The starting design is a 119-residue nanobody modelled against a tetratricopeptide repeat protein from Fischerella thermalis. All structures and outcomes here are computed predictions, and none comes from a binding experiment.

Target sequence: MNRGIAYYRQGKYDLAIADYNQTLSINSKSVDAYINRGIAYRRQGKYKLAIADYHRAISFTNTTCHTAFYQNKSDHT

Starting nanobody: EVQLVESGGGLVQPGGSLRLSCAASGRTSSVFVRGWFRQAPGQEREFVALIDLDNGVTDYSDSAKGRFTISRDNAKNTVYLQMNSLKPEDTGVYFCAAKTYGPNSPPYWGQGTQVTVSS

Predicted structure:
């Protein structure tokens, strides 16, 4: 994810999105990756893709999925 | 840093209408998306509608399409949810949300307003 942010700041939005996609393939509920990908999509003029990513990001932070996050961590102990 | 206050909830009969309001205050200049979510008892909070404040592009859940309309008044820092053709399954607490720029900032939430659709 940090590499994708650096690409975004350089205006390399396709490379930024590729790094955010990799983050999401590992963690499909990464709030930050959805927000960052949505912001990159908006810079590319892909507004419907951007708002869909914002929806996903907000949905995952507003649930008791914090409990699910703890469940995943507990499964590794 | 951003405070959100919902209003306009209440008791309404099936087929009725309500208009929810969400006023934002504080450091609102960095808010770029606003929206509405709802939560029925025993269920997870569910997406209803979003609006991108820069370009006005909207998104709706399947259950909201054709019945609900999100809109904004940028001068008042307020977004609205017009809810028509209300059904008992629309019952729940409606929360407004706001997201600011920045990769690690959580969204802001209001305290919620109750909507009850019952005969």

Residues are numbered sequentially along each chain, not by an antibody scheme. The nanobody lies against the target's helices using both loops and framework. Its Phe32 (CDR1), Leu50 (CDR2) and framework Phe47 cover target Ile51, Tyr54 and His55, while Lys99 and Pro107 (CDR3) and framework Phe37 and Trp109 gather around target Ile58. Target Arg42 forms salt bridges with binder Asp52 and Asp54 and a hydrogen bond with Tyr101. This design is the current lead until another improves on it.

The first design changes Asp59 to Ile in CDR2, and Tyr101 to Glu and Pro103 to Arg in CDR3. The old residues respectively rest on target Ile51, hydrogen-bond to Arg42 and graze Asp32. Predicted binding stays about the same, so the lead is unchanged. Ile59 meets target Ile51 and Ala52, Glu101 lies on Ile39, and Arg103 reaches Ile5 and Asn36. Binder Leu50 also picks up target Ile58. The added packing may offset the lost hydrogen bond.

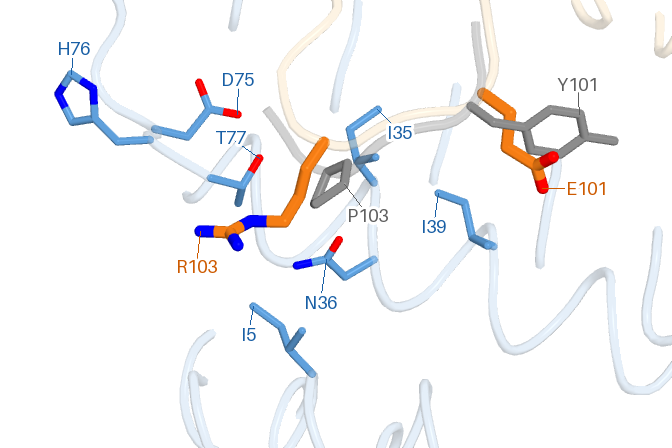
Pro103 to Arg and Tyr101 to Glu near target Ile5, Asn36 and Ile39, with old side chains gray, new ones orange and target residues blue. In every panel, a dashed line is a polar contact in that particular model; the text counts only contacts that most of the models share.

The next design pairs Asp59 to Glu with Tyr101 to Thr, again altering the contacts with target Ile51 and Arg42. The modelled interaction hardly changes, and neither substitution is kept. The longer Glu59 adds packing on target Ala52 and His55 and a hydrogen bond to His55, whereas Thr101 only brushes Ile39. A gain and a loss may be cancelling.

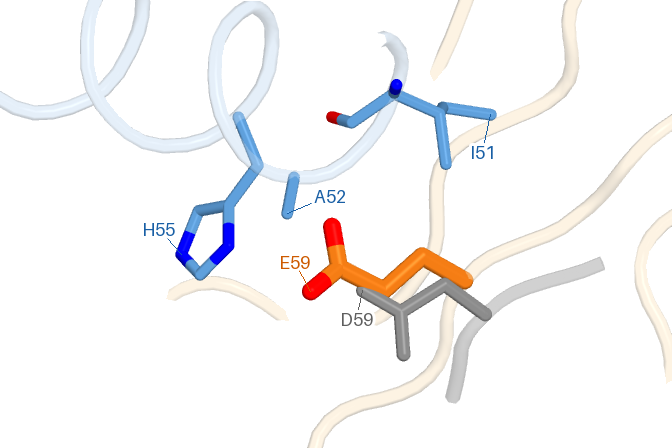
Asp59 to Glu beside target Ile51, Ala52 and His55.

Leu50 to Glu and Asp52 to Ile come next, both in CDR2. The leucine sits on target Ile51, Tyr54 and His55, and the aspartate pairs with Arg42. The combination is predicted to weaken binding, and the model cannot place the nanobody reliably. Putting a carboxylate against a largely nonpolar patch is a plausible cause, since it must shed water with little in return, but a salt bridge is removed too.

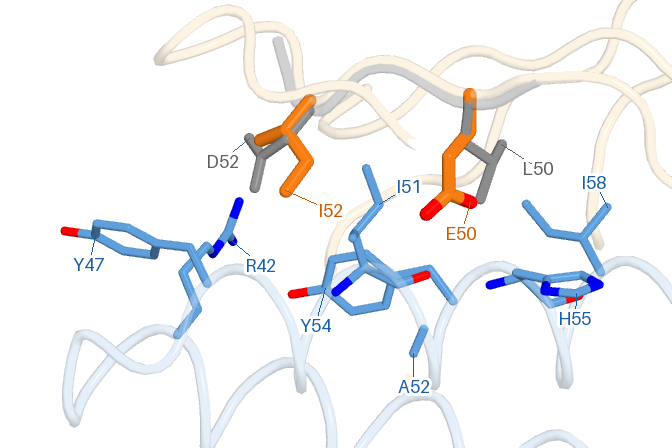
Leu50 to Glu and Asp52 to Ile, overlaid on the lead's pose near target Arg42, Ile51, Tyr54 and His55.

Also in CDR2, binder Ile51 to Leu is combined with Val57 to Phe. The isoleucine only skims the target's own Ile51, and the valine rests on target Tyr47. The modelled interaction gets weaker, with no dependable binding geometry. A phenyl ring may be too bulky here, or the leucine may unsettle the loop.

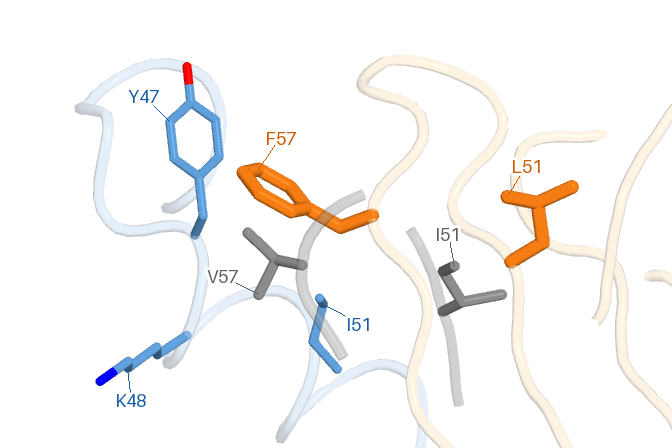
Binder Val57 to Phe and Ile51 to Leu beside target Tyr47, Lys48 and Ile51.

Another design makes Asp54 to Ser, Lys99 to Arg and Tyr101 to Asn. Asp54 and Tyr101 both engage target Arg42, while Lys99 lies across target Ile35 and Ile58. Predicted binding falls, and the pose becomes uncertain. Two partners of Arg42 are altered at once, and a broad, charged guanidinium group probably fits poorly between isoleucines.

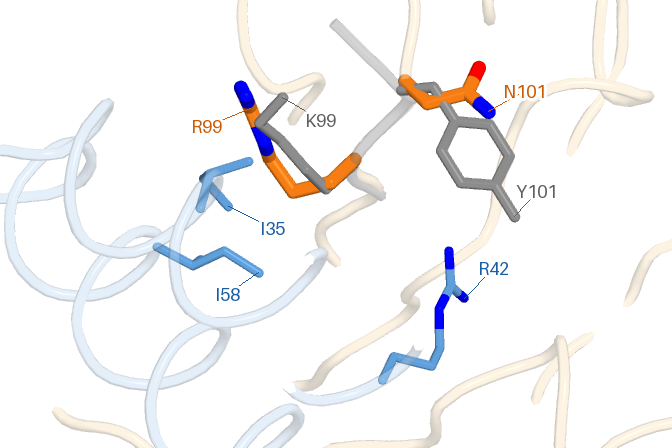
Lys99 to Arg and Tyr101 to Asn, superposed on the lead's pose with target Ile35, Arg42 and Ile58.

Phe32 to Gly, Leu50 to Lys and Asp54 to Glu are then tried together. The first two positions share target Tyr54, and the third forms a salt bridge with Arg42. These substitutions are predicted to weaken binding and yield no trustworthy complex. Losing a ring and adding a charge over the same nonpolar surface seems more disruptive than lengthening an acid.

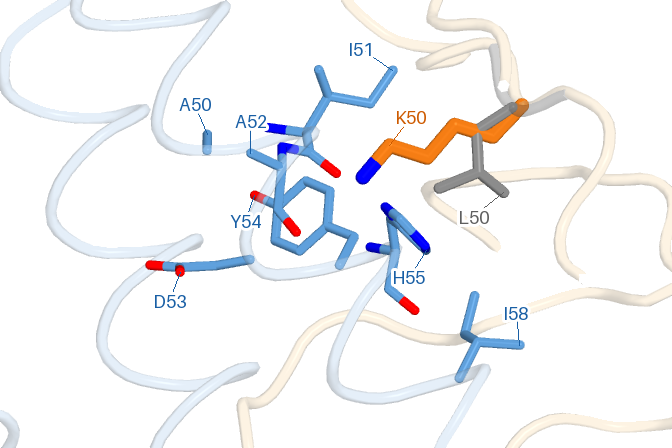
Leu50 to Lys, placed on the lead's pose against target Ile51, Tyr54, His55 and Ile58.

The following design takes binder Ile51 to Met and Asp59 to Val, where the first grazes target Ile51 and the second packs against it. The modelled interaction gets weaker, and its arrangement is unresolved. Position 59 has already accepted Ile and Glu in other combinations, while both designs altering binder Ile51 fare poorly. That isoleucine may support CDR2, although the contacts do not show this.

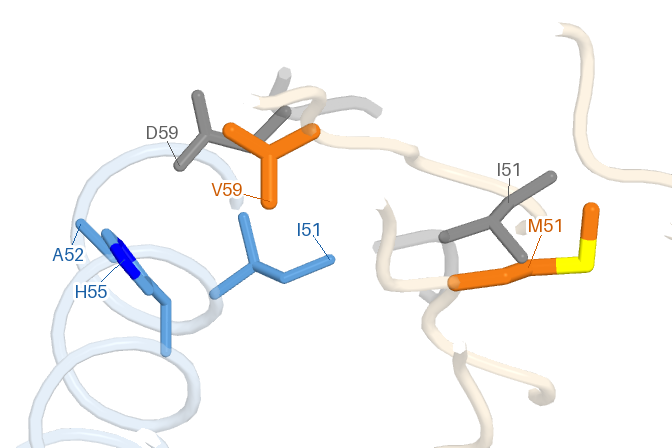
Binder Asp59 to Val and Ile51 to Met near target Ile51, Ala52 and His55.

Leu50 to Arg is paired with Pro103 to Phe. The leucine covers target Ile51, Tyr54 and His55, and the proline barely reaches Asp32. Binding is predicted to weaken, with no convincing placement of the nanobody. Since an earlier design tolerates losing Pro103, suspicion falls mainly on the charge at position 50.

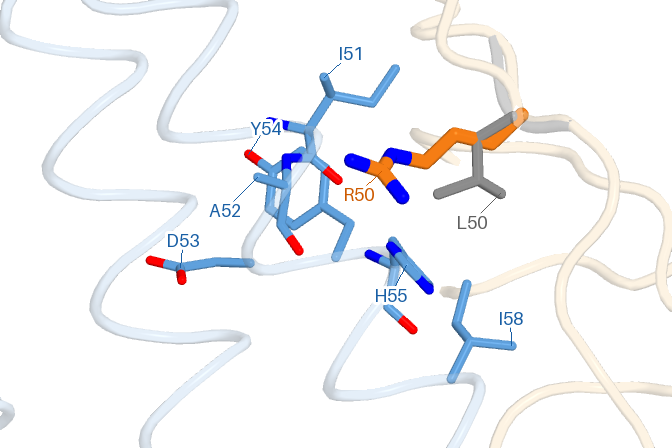
Leu50 to Arg, overlaid on the lead's pose beside target Ile51, Tyr54 and His55.

Next are Arg34 to Met in CDR1, Asn55 to Thr in CDR2 and Lys99 to Ile in CDR3. Arg34 has no consistent target contact, Asn55 brushes target Tyr47, and Lys99 lies on Ile35 and Ile58. The modelled interaction gets much stronger, and this design becomes the current lead. Ile99 keeps both of lysine's contacts and adds target Tyr54, Thr55 settles on Tyr47, and Met34 stays off the target. Binder Phe32, Ala97 and Pro107 also gain contacts with target Ile39, Ile58 and Val31, respectively. Replacing a charge with a branched hydrocarbon amid nonpolar residues is an attractive explanation, but the three substitutions are not tested separately.

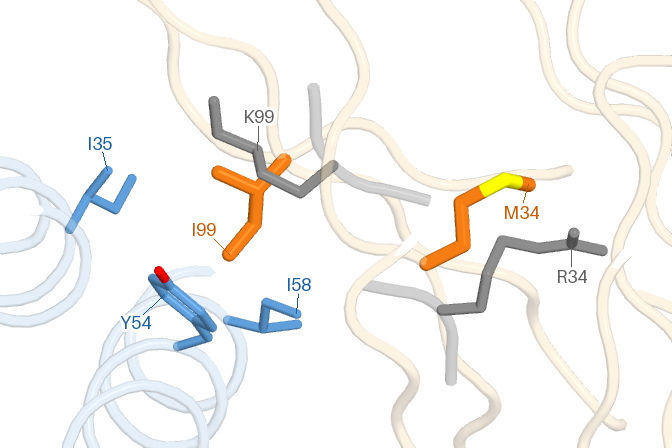
Lys99 to Ile and Arg34 to Met, with target Ile35, Tyr54 and Ile58.

On this lead, CDR2 receives Val57 to Thr and Thr58 to Ile. The valine packs on target Tyr47, and the threonine lightly touches target Ile51. The pair is predicted to strengthen binding, so both are carried forward. Thr57 now spans target Tyr47 and Ile51, while binder Ile58 only skims target Lys48 and Ile51. The loop may seat better, as threonine keeps valine's shape while adding a hydroxyl. Binder Asp52 loses its salt bridge to target Arg42, which suggests that this link is dispensable.

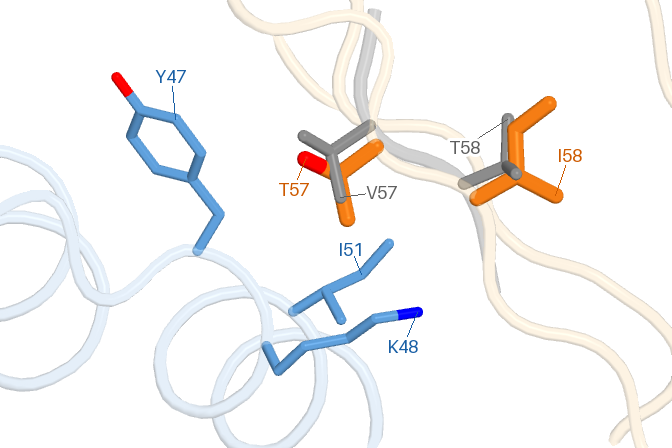
Binder Val57 to Thr and Thr58 to Ile beside target Tyr47, Lys48 and Ile51.

Leu50 to Asp and Pro107 to Val follow. In the current lead, the leucine touches target Ile51, Tyr54, His55 and Ile58, and the proline touches Val31, Ile58 and Thr61. The modelled interaction gets much weaker, and no reliable pose emerges. A short acid is probably a poor replacement in the nonpolar centre, and removing the proline ring may also loosen CDR3.

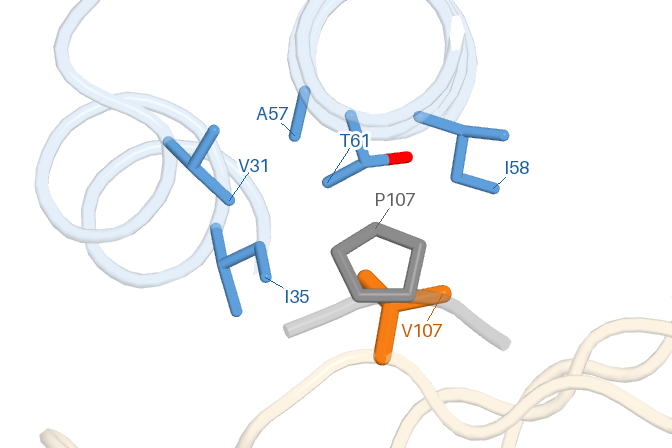
Pro107 to Val near target Val31, Ile58 and Thr61.

Another design combines Val31 to Ile in CDR1 with Ile99 to Leu and Pro107 to Leu. Binder Val31 makes no lasting contact, Ile99 meets target Ile35, Tyr54 and Ile58, and Pro107 meets target Val31, Ile58 and Thr61. Predicted binding weakens, so the lead stands. The nanobody shifts, with Leu99 losing target Ile35, Leu107 losing target Val31, and binder Ile31 making no steady contact. Binder Pro106 picks up target Ile35, but Ala97 leaves target Ile58, Tyr101 loses its packing on Arg42, and Trp109 loses a hydrogen bond to Thr61. Because the replacements are all nonpolar, shape is the likely problem.

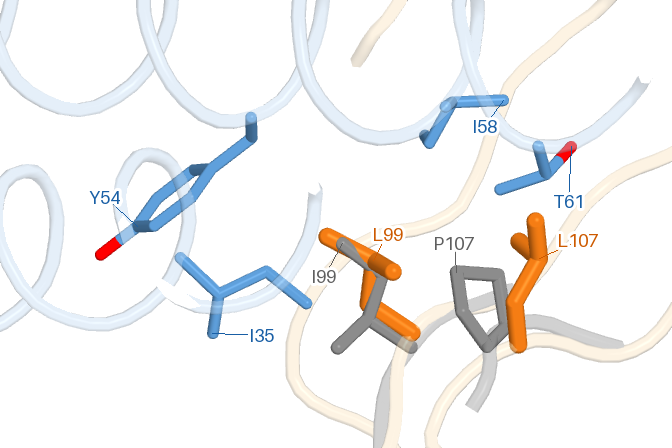
Pro107 to Leu and Ile99 to Leu, with the old binder laid onto the new pose by target Ile35, Tyr54, Ile58 and Thr61.

Binder Val33 to Ala, Ile58 to Val and Tyr101 to Ser each shorten a side chain. Val33, in CDR1, rests on target Tyr54, binder Ile58 grazes Lys48 and Ile51, and Tyr101 packs on Ile39 and Arg42 while hydrogen-bonding to the latter. Together they are predicted to weaken binding greatly. Ala33 and Val58 keep the same partners, but Ser101 loses steady contact with the target. The missing ring is the likeliest cause, and the return of binder Asp52's salt bridge does not compensate.

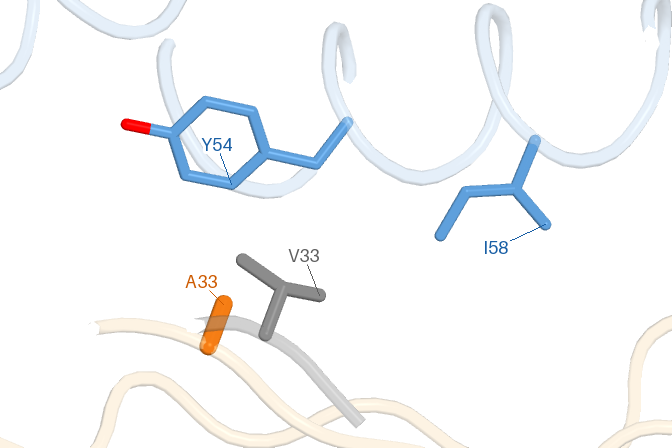
Val33 to Ala beside target Tyr54 and Ile58.

Ser29 to Phe in CDR1 is tried with Asp54 to Glu. The serine has no regular target partner, and the aspartate forms a salt bridge with target Arg42. The modelled interaction gets stronger, making this the current lead. Phe29 also lacks a steady contact, and Glu54 packs on Arg42 without the salt bridge, so the contacts do not explain the gain. Glu54 appeared in an earlier, weaker design, where its companion substitutions now look more responsible.

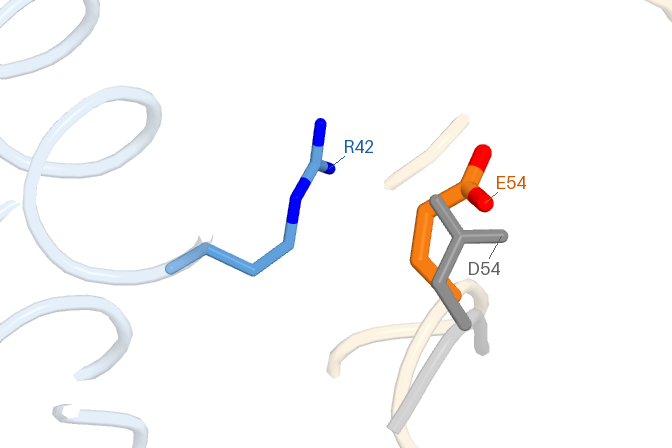
Asp54 to Glu beside target Arg42.

Leu50 to Trp and Tyr101 to Gln alter the contact with target Ile51, Tyr54, His55 and Ile58 and the one with Ile39 and Arg42. Predicted binding drops sharply, and the model finds no credible docking arrangement. Tryptophan is hydrophobic but may be too large for leucine's space, while glutamine lacks tyrosine's flat packing surface.

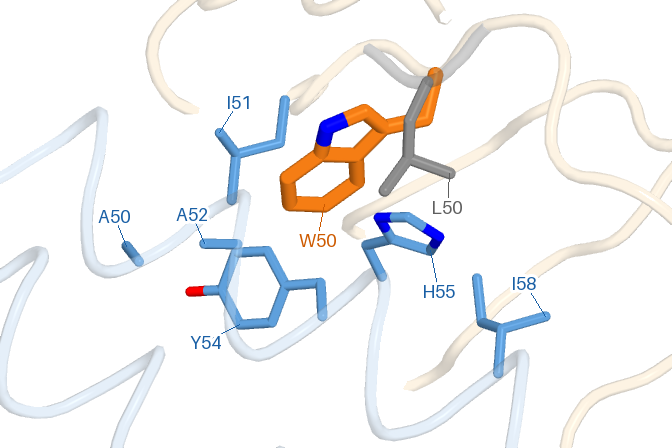
Leu50 to Trp, superposed on the lead's pose against target Ile51, Tyr54, His55 and Ile58.

Ile99 to Val and Tyr101 to Thr trim two CDR3 residues, one resting on target Ile35, Tyr54 and Ile58, the other on Ile39 and Arg42. The modelled interaction gets much weaker. Val99 no longer reaches Tyr54, and Thr101 makes no stable contact, despite new links from binder Arg45 to target Asn62 and binder Asp52 to Arg42. Thr101 was tolerated alongside Glu59 in the starting design, so either the ring matters more in this lead or the shorter residue 99 bears much of the cost.

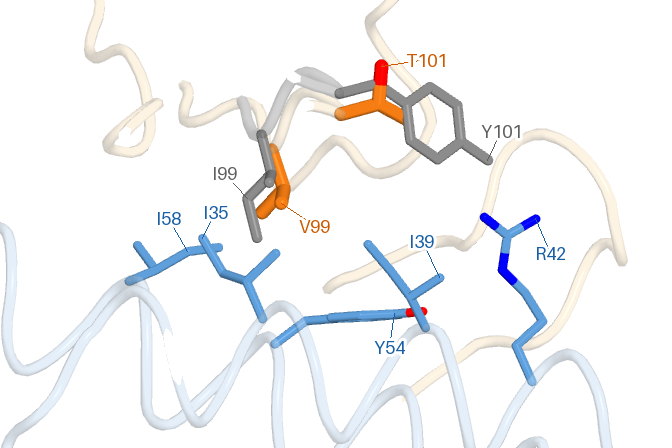
Ile99 to Val and Tyr101 to Thr among target Ile35, Ile39, Arg42, Tyr54 and Ile58.

The best design overall is therefore the lead carrying Ser29 to Phe, Arg34 to Met, Asp54 to Glu, Asn55 to Thr, Val57 to Thr, Thr58 to Ile and Lys99 to Ile. Its interface is modelled with confidence, and it is predicted to bind much more strongly than the start.

Final nanobody: EVQLVESGGGLVQPGGSLRLSCAASGRTFSVFVMGWFRQAPGQEREFVALIDLETGTIDYSDSAKGRFTISRDNAKNTVYLQMNSLKPEDTGVYFCAAITYGPNSPPYWGQGTQVTVSS

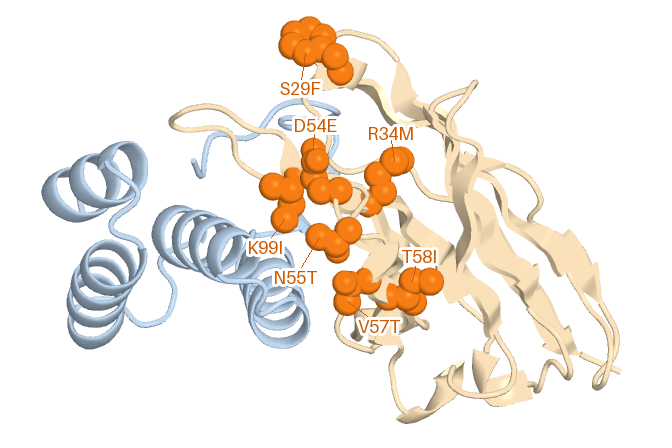
The whole final complex, with the target pale blue, the binder pale orange and side chains that differ from the start as orange spheres.

For this target, the predictions favor close-fitting nonpolar cover over its Ile35, Ile51, Tyr54, His55 and Ile58. On the binder, that means leucine at 50, isoleucine at 99 and proline at 107, supported by Phe32, Val33 and framework Phe37, Phe47 and Trp109. At the more polar edge, they favor binder Tyr101 against target Ile39 and Arg42, Glu54 beside Arg42, and compact threonines at 55 and 57 on target Tyr47. Salt bridges to Arg42 appear less valuable than good packing. The predictions disfavor charge or great bulk at binder position 50, charged or differently shaped side chains at 99, replacing binder Ile51 or Pro107, and shrinking Tyr101 in the improved interface. Every design changes several residues at once, so these preferences are inferred from combinations.